Fitting a minibinder to a NYN domain

How does a small protein cover a greasy patch that is ringed with charge? That is the problem posed by this site on a NYN domain-containing protein from candidate-phyla bacteria. Its helices present valine, methionine, leucine and phenylalanine beside acidic and basic side chains, which are costly to bury without a partner. The 72-residue binder meets them with a helix and part of a sheet.

The target sequence is: MNPTQHKEQRVGIFVDVQNMYYSAKNLYQSKVDFSKIMNAAVSGRKLVRAFAYVIRADVGAEKEFFEALNKIGFEVREKELQIFYGGAKKGDWDVGLCMDAVRMMSKLDVMVLVSGDGDYTDLLEFARSQGVRTEVIAFGKTGSARLFDKADEVVDMSQSPQKFLIRSVRPVRNTSPEQKTHGNNGSNRENRGETHKETINGVVPEGPDNPAE

The starting binder is: MKKDENGTYYISFDDGGIELKFYFKDNIVKVDVYVNGELYYSQTSDADFTPEQFLNFAKFVARLVIRILKRH

Here is the predicted structure of the unmutated complex.
């Protein structure tokens, strides 16, 4: 029931970490607080399983992030970046996320997808056809309208970004040239809008889950 | 869907150079995805399936994955 969540609903959570990372970086030059994502996704219900899908980066920097996700309650799925013929580099989890969601869907009352990537629209349609309520948590400014149309509920983080982003610096200021700092810098990939998916190219941006190994 | 002499259920799908092969035994599902003959993705996961649930899983995953890969 769309306007009402029920405490006894069994919830599965599937987090596209790269989509969240690049959206927060491009829109707000910030990092996502995944503990706030977990809380919003569970919403006082019964958590069955929560997965976070990441591309493996250099082991040292990435280990702390993976451990933090585990402490929040996510089961972390890692894979290496793959480079396809033609020079395109892809590290995507869309197939693996869909496989995990479909294989456990009979145990869920609610599927929460944390991504704005329109490639998951068919997954939402499938879940609804199986009687599973679909909820999406995403940044509305970069997410796919087609995806949102197929969700029974959308939590648009762009409506209250400070609820979902790590409060950044206090220090003052990071006198950096950017306006809001954080994570700053780095690669030249700042596309936004519905092309967010294409910006995941395997270039090493700053952030929790990037890179080649 | 077929079952071999070792008790493994299996089924495959092929559409336009995209081939998926699904295997299920002992609460373990394996999926191999090939694009133009090369292995593109492989996953092994635990799965609490009846054989009918495995078949439905395989049919739907194959449809989803073929649509995703044809958009690439």
């Amino acid at each position: 029931m769309n306007p009402t969540q029920h405490k006894e609903q069994r919830v599965g959570i599937f987090v596209d970490v790269q989509n969240m990372y690049y959206s927060a970086k491009n829109l707000y030059q910030s990092k996502v607080d995944f503990s706030k994502i977990m809380n919003a996704a569970v919403s006082g219900r019964k958590l069955v399983r929560a997965f976070a899908y990441v591309i493996r980066a250099d082991v040292g920097a990435e280990k702390e992030f993976f451990e933090a996700l585990n402490k929040i309650g996510f089961e972390v799925r890692e894979k290496e970046l793959q480079i396809f013929y033609g020079g395109a580099k892809k590290g995507d989890w869309d197939v693996g996320l869909c496989m995990d969601a479909v294989r456990m869907m009979s145990k869920l009352d609610v599927m929460v997808l944390v991504s704005g990537d329109g490639d998951y629209t068919d997954l939402l349609e499938f879940a609804r056809s199986q009687g599973v309520r679909t909820e999406v948590i995403a940044f509305g400014k970069t997410g796919s309208a087609r995806l949102f149309d197929k969700a029974d509920e959308v939590v648009d983080m762009s409506q209250s970004p400070q609820k979902f982003l790590i409060r950044s610096v206090r220090p003052v200021r990071n006198t950096s040239p950017e306006q809001k700092t954080h994570g700053n810098n780095g690669s030249n990939r700042e596309n936004r809008g519905e092309t967010h998916k294409e910006t995941i190219n395997g270039v090493v941006p700053e952030g929790p889950d990037n890179p080649a190994e | 869907m077929k079952k071999d002499e070792n008790g493994t259920y299996y089924i495959s799908f092929d559409d336009g150079g995209i081939e998926l092969k699904f295997y299920f035994k002992d609460n373990i599902v394996k999926v191999d995805v090939y694009v133009n003959g090369e292995l593109y993705y492989s996953q092994t996961s635990d799965a609490d399936f009846t054989p009918e649930q495995f078949l439905n899983f395989a049919k739907f995953v194959a449809r989803l994955v073929i649509r995703i890969l044809k958009r690439h």

Every structure and outcome here is computed, with no binding experiment behind it. Each variant is made from the best design so far and compared with it. Residues mentioned with numbers up to 72 belong to the binder, and those with higher numbers to the target.

1. V31I/Y41T/F60Y in the binder is expected to lower affinity for the target sharply. In the starting design, V31 rests on the target's M99, Y41 covers V95, G96 and M99, and F60 meets F126 from the binder helix. The variant cannot be placed reliably on the target, so there are no new contacts to show which mutation is responsible. The starting design stays.

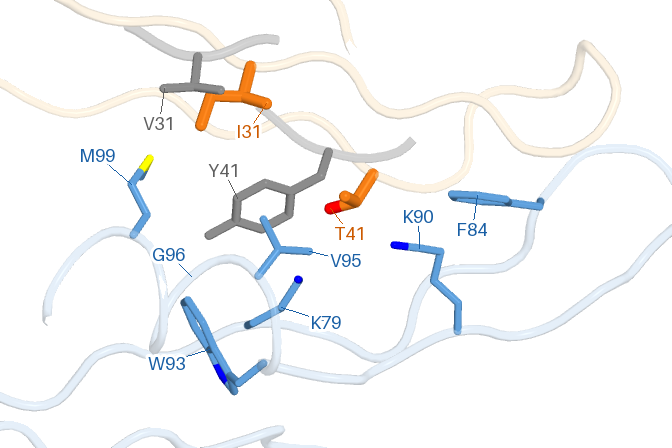
Y41T and V31I near target V95, G96 and M99, with old side chains in gray, new ones in orange and target residues in blue. In every panel, a dashed line is a polar contact in that particular model; the text goes by what most predictions agree on, which may be fewer bonds.

2. Put simply, V33I/Y41H/L64I is predicted to make this binder stick more tightly. In the sheet, H41 keeps tyrosine's contact with target V95 and trades G96 and M99 for W93 and a hydrogen bond to K79. Position 33 shifts from grazing M99 to grazing V95, while helix position 64 moves from D122 and L123 to C98. Hydrophobic C98 may suit an aliphatic side chain better than acidic D122, but no single mutation can take the credit. All three carry forward.

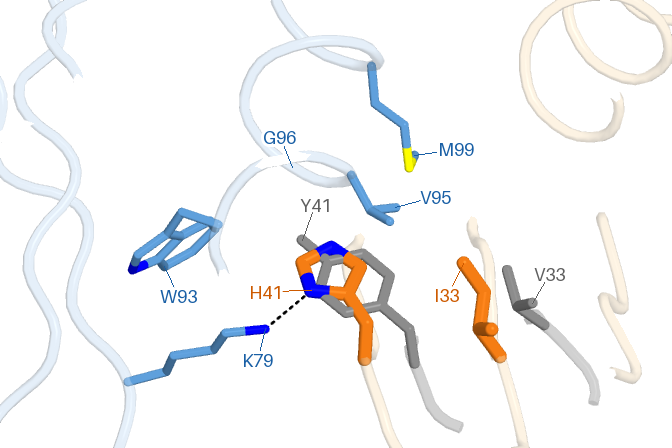
Y41H and V33I beside target K79, W93, V95 and M99.

3. Against the target, the Q43M variant is predicted to perform far worse than the best design so far. Strand residue Q43 lies against the target's M99 and hydrogen-bonds to D100, whereas the variant yields no dependable model of the complex. Methionine cannot donate that bond, which may leave the aspartate covered but unsatisfied. Q43 stays.

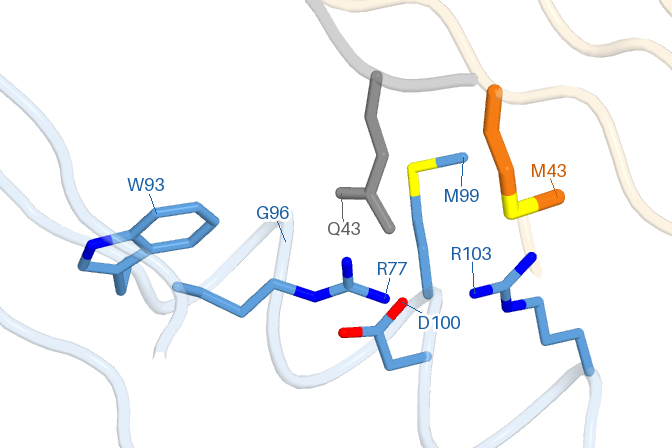
Q43M with target G96, M99, D100 and R103.

4. I33W/H41F/D46W is expected to lower affinity greatly. These strand positions had supplied a light touch on target V95, a hydrogen bond to K79 and a backbone hydrogen bond to R103, respectively. Two tryptophans could crowd the sheet, but the variant's placement is too uncertain to tell. None of the three is kept.

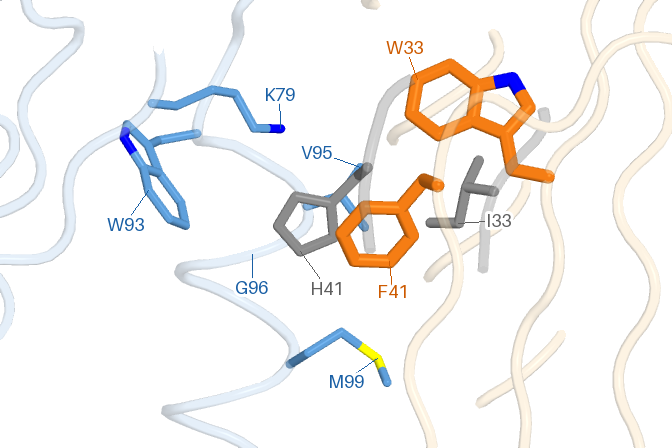
H41F and I33W near target K79, W93, V95 and M99.

5. Put simply, F60A makes the modelled binder stick much more tightly. Alanine still meets the target's F126 from the helix, and nearby I64 gains contact with L123. A plausible reading is that the phenyl ring takes up too much room, and a methyl group lets the helix settle against the target. A60 carries forward.

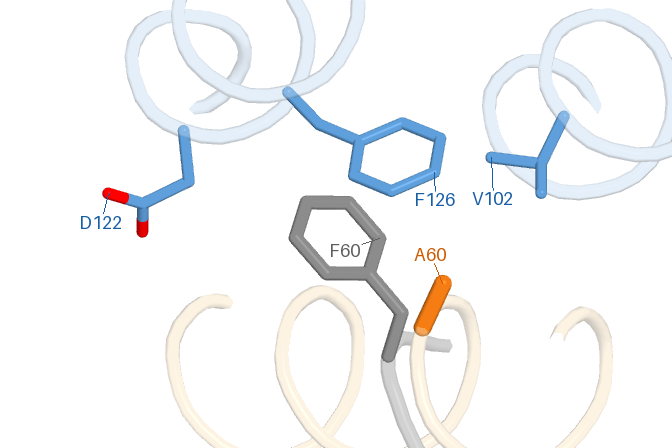
F60A with target V102, D122 and F126.

6. The F57Y variant is predicted to perform far better than the best design so far. Either ring at this helix position lies against target V102 and R103. The new contacts appear in the sheet, where I33 closes onto V95 and H41 adds G96 and M99. Tyrosine's hydroxyl may suit the polar surroundings of R103 and shift how the binder sits, though its own contacts do not explain the gain. Y57 is kept.

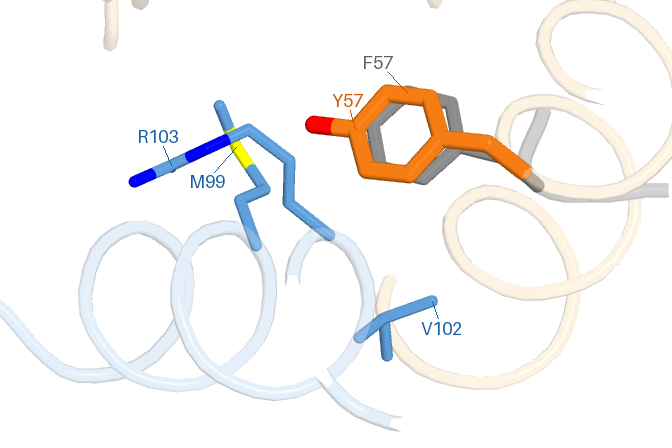
F57Y beside target M99, V102 and R103.

7. Y57S in the binder is expected to lower affinity steeply. Serine only brushes target V102 and loses R103, and the sheet contacts that arrived with tyrosine disappear. A hydroxyl on a short side chain apparently cannot stand in for a ring that spans both valine and arginine. Y57 stays.

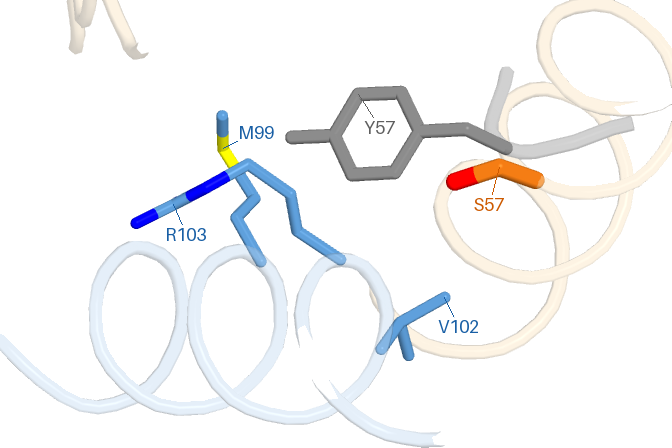
Y57S beside target M99, V102 and R103.

8. Put simply, R67Q is predicted to leave the binder sticking about as before. On the helix, R67 forms salt bridges with target D122 and E125. Glutamine gives up both but still leans on D122. Such ion pairs may earn little because water competes for the charges. R67 is retained.

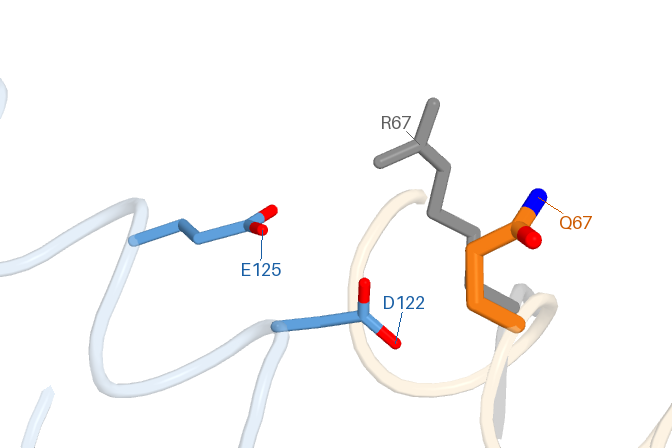
R67Q with target D122 and E125.

9. Against the target, Y40K/I64W/R67E is computed to perform far worse than the best design so far. Beforehand, strand residue Y40 hydrogen-bonds to target D94 and touches V95, I64 nestles among C98, L123 and F126, and R67 pairs with D122 and E125. No trustworthy complex emerges afterward. Crowding by tryptophan, repulsion of glutamate and loss of the tyrosine are all possible causes, and the set is dropped.

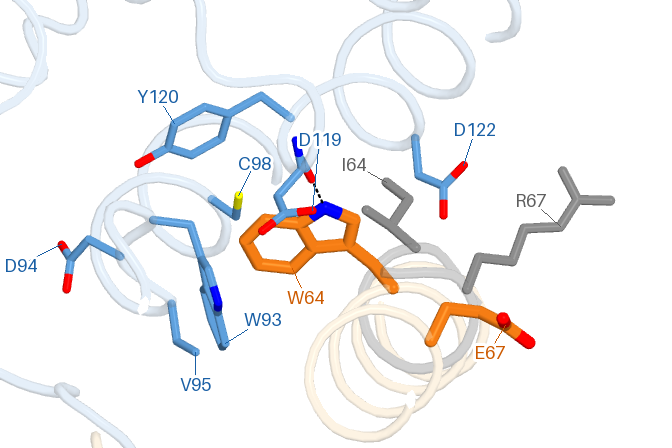
I64W and R67E near target V95, C98, D119 and D122.

10. D46E is expected to leave affinity essentially intact. Strand residue D46 hydrogen-bonds to target R103 through its backbone. Glutamate only skims R103, while I64 picks up D122 elsewhere. That backbone bond seems dispensable here, but with nothing gained overall, D46 stays.

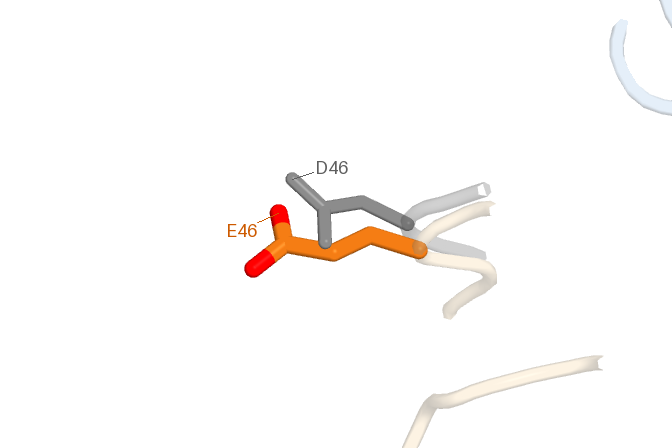
D46E, with no target residue near enough to draw.

11. Put simply, H72R is predicted to make no real difference to how tightly the binder sticks. The terminal histidine hydrogen-bonds to target D94 and D119. Arginine forms salt bridges with both and with D92, and I64 again gains D122. The charges match, but the cost of dehydrating them and ordering a chain end may cancel the benefit. H72 stays.

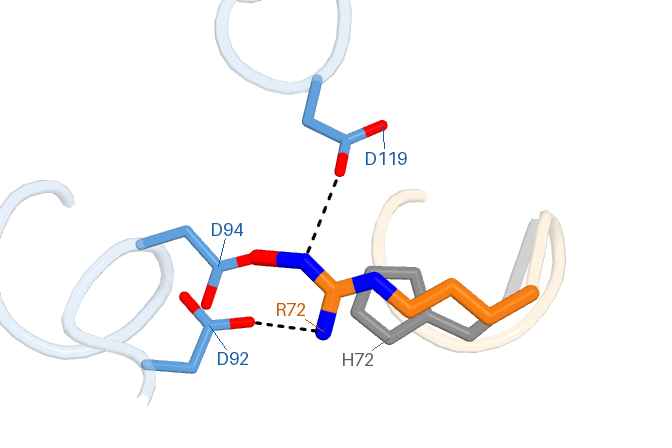
H72R among target D92, D94 and D119.

12. The I33L variant is predicted to perform on par with the best design so far. Both isomers reach from the sheet to target V95, and the variant adds a hydrogen bond from Y57 to the backbone of M99. The branching of this hydrophobic side chain appears to matter little. I33 is retained.

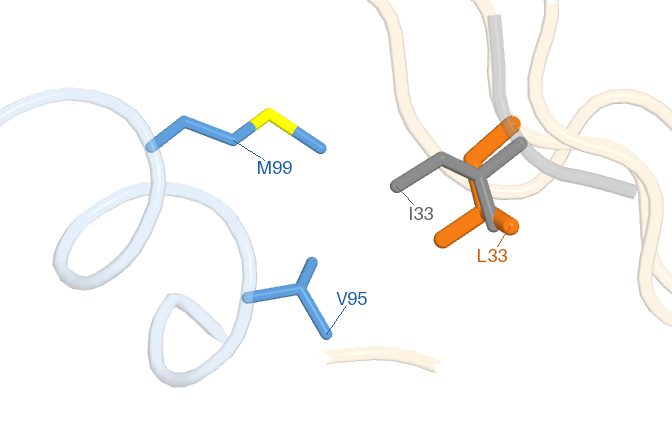
I33L with target V95 and M99.

13. H41E in the binder is expected to leave affinity about where it is. Glutamate turns the hydrogen bond with target K79 into a salt bridge and keeps V95, but loses W93, G96 and M99. Its neighbors adjust: I33 moves from V95 to M99, Y40 leaves V95, and Q43 swaps its bond to the G96 backbone for one to R103. I64 also gains D122. Gains and losses seem to balance, and H41 stays.

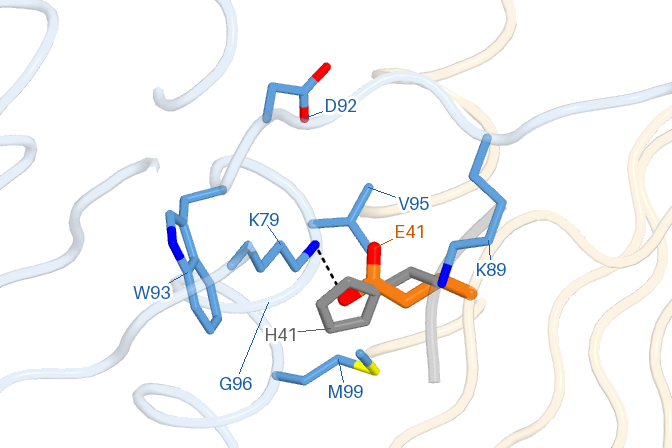
H41E near target K79, W93, V95, G96 and M99.

14. Put simply, R67A leaves the modelled binder sticking much as before. Alanine makes no salt bridges and scarcely reaches target D122, which I64 now contacts. Together with R67Q, this suggests that neither charge nor length is essential at this helix position. The best design so far is unchanged.

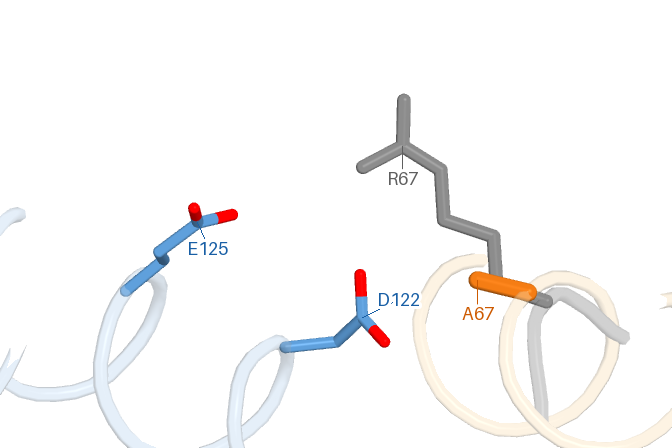
R67A with target D122 and E125.

15. Against the target, the Q43L variant is predicted to perform worse than the best design so far. Leucine keeps contact with target M99 but loses the hydrogen bonds to D100 and the G96 backbone, along with the packing against G96. The penalty is smaller than with methionine, yet both results suggest that this position needs a polar tip. Q43 stays.

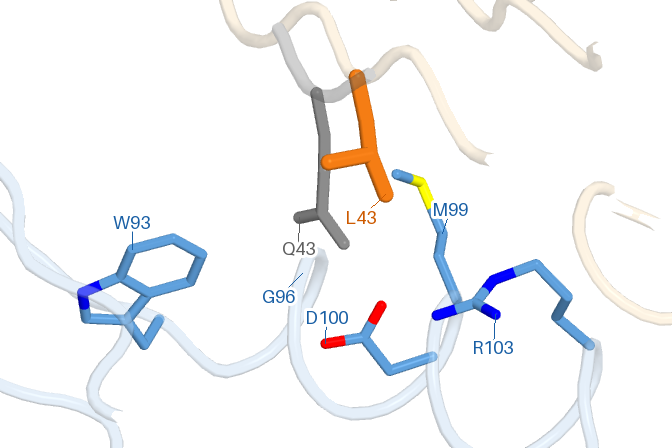
Q43L with target G96, M99 and D100.

16. D46H/F49A/Y57Q is expected to lower affinity by a wide margin. All three positions border the target's R103. H46 preserves the backbone hydrogen bond, but loop residue A49 has no lasting contact, and Q57 keeps R103 while losing V102. Y40 also leaves V95, and H41 leaves G96 and M99. Removing two aromatic rings is the likely cause, although their shares cannot be separated. The set is discarded.

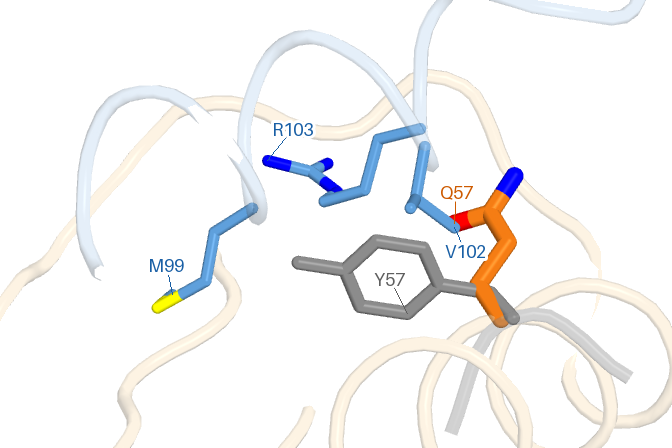
Y57Q beside target M99, V102 and R103.

17. Put simply, R67K is predicted to make the binder stick about as tightly as before. Lysine rests on target D122 without reproducing arginine's salt bridges, and neighboring I68 gains contact with D94. Once more, those bridges appear to contribute little. R67 remains.

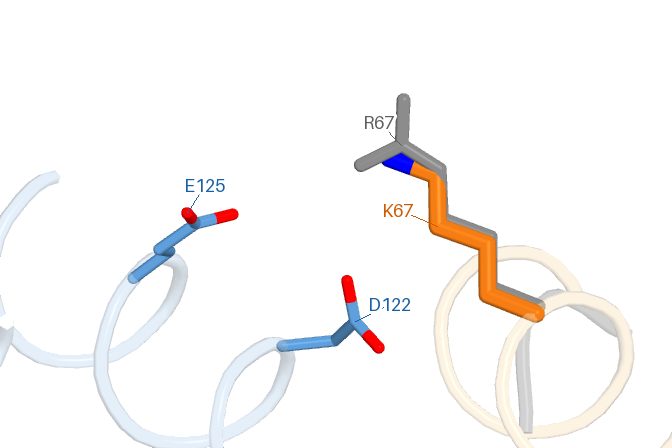
R67K with target D122 and E125.

18. The H41N variant is computed to perform on par with the best design so far. Asparagine makes only glancing contact with target K79 and M99, giving up histidine's hydrogen bond and packing. I33 switches from V95 to M99, Y40 loses V95, and Q43 loses its bond to the G96 backbone. The contacts do not explain why so much loss costs so little. H41 stays.

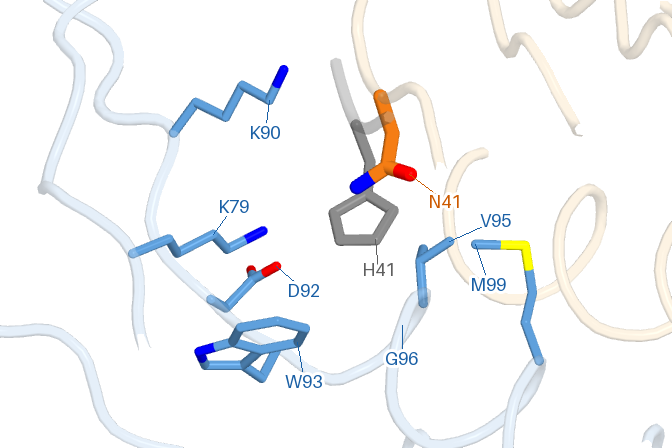
H41N near target K79, W93, V95, G96 and M99.

The best design overall is variant 6, which carries V33I/Y41H/F57Y/F60A/L64I and is predicted to bind far better than the start.

Its sequence is: MKKDENGTYYISFDDGGIELKFYFKDNIVKVDIYVNGELYHSQTSDADFTPEQFLNYAKAVARIVIRILKRH

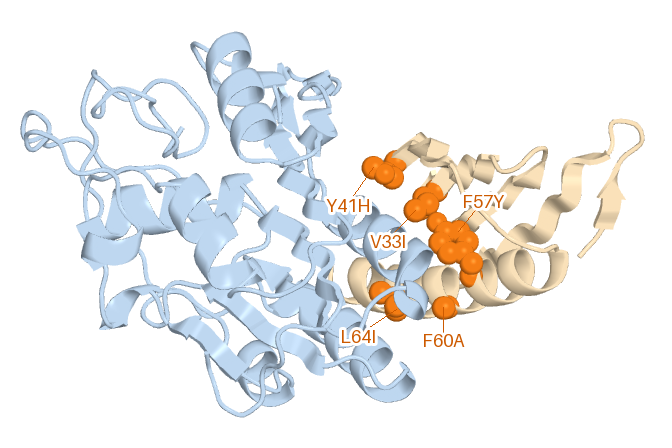
The whole final complex, with the target in pale blue, the binder in pale orange and the side chains of V33I/Y41H/F57Y/F60A/L64I as orange spheres.

So what does this target want? The predictions favor a close hydrophobic fit over its V95, C98, M99, V102, L123 and F126, supplied largely by modest side chains such as the binder's V31, I33, V61, I64 and V65. The clearest preferences are an aromatic ring at 57 against V102 and R103, with tyrosine ahead of phenylalanine, a small residue at 60 facing F126, and glutamine at 43. That glutamine's bond to D100 probably matters most, since its bond to G96 disappears in two variants without a predicted penalty.

Other positions allow more freedom. Isoleucine or leucine serves at 33, and histidine, glutamate or asparagine at 41. Either acid works at 46, and salt bridges from 67 or 72 bring no clear advantage. The predictions argue against a hydrophobic replacement at 43, losing the ring at 57 and keeping a bulky one at 60. They also counsel caution with tryptophan at 33, 46 or 64 and with removing the rings at 40 or 49, though those mutations appear only in combinations.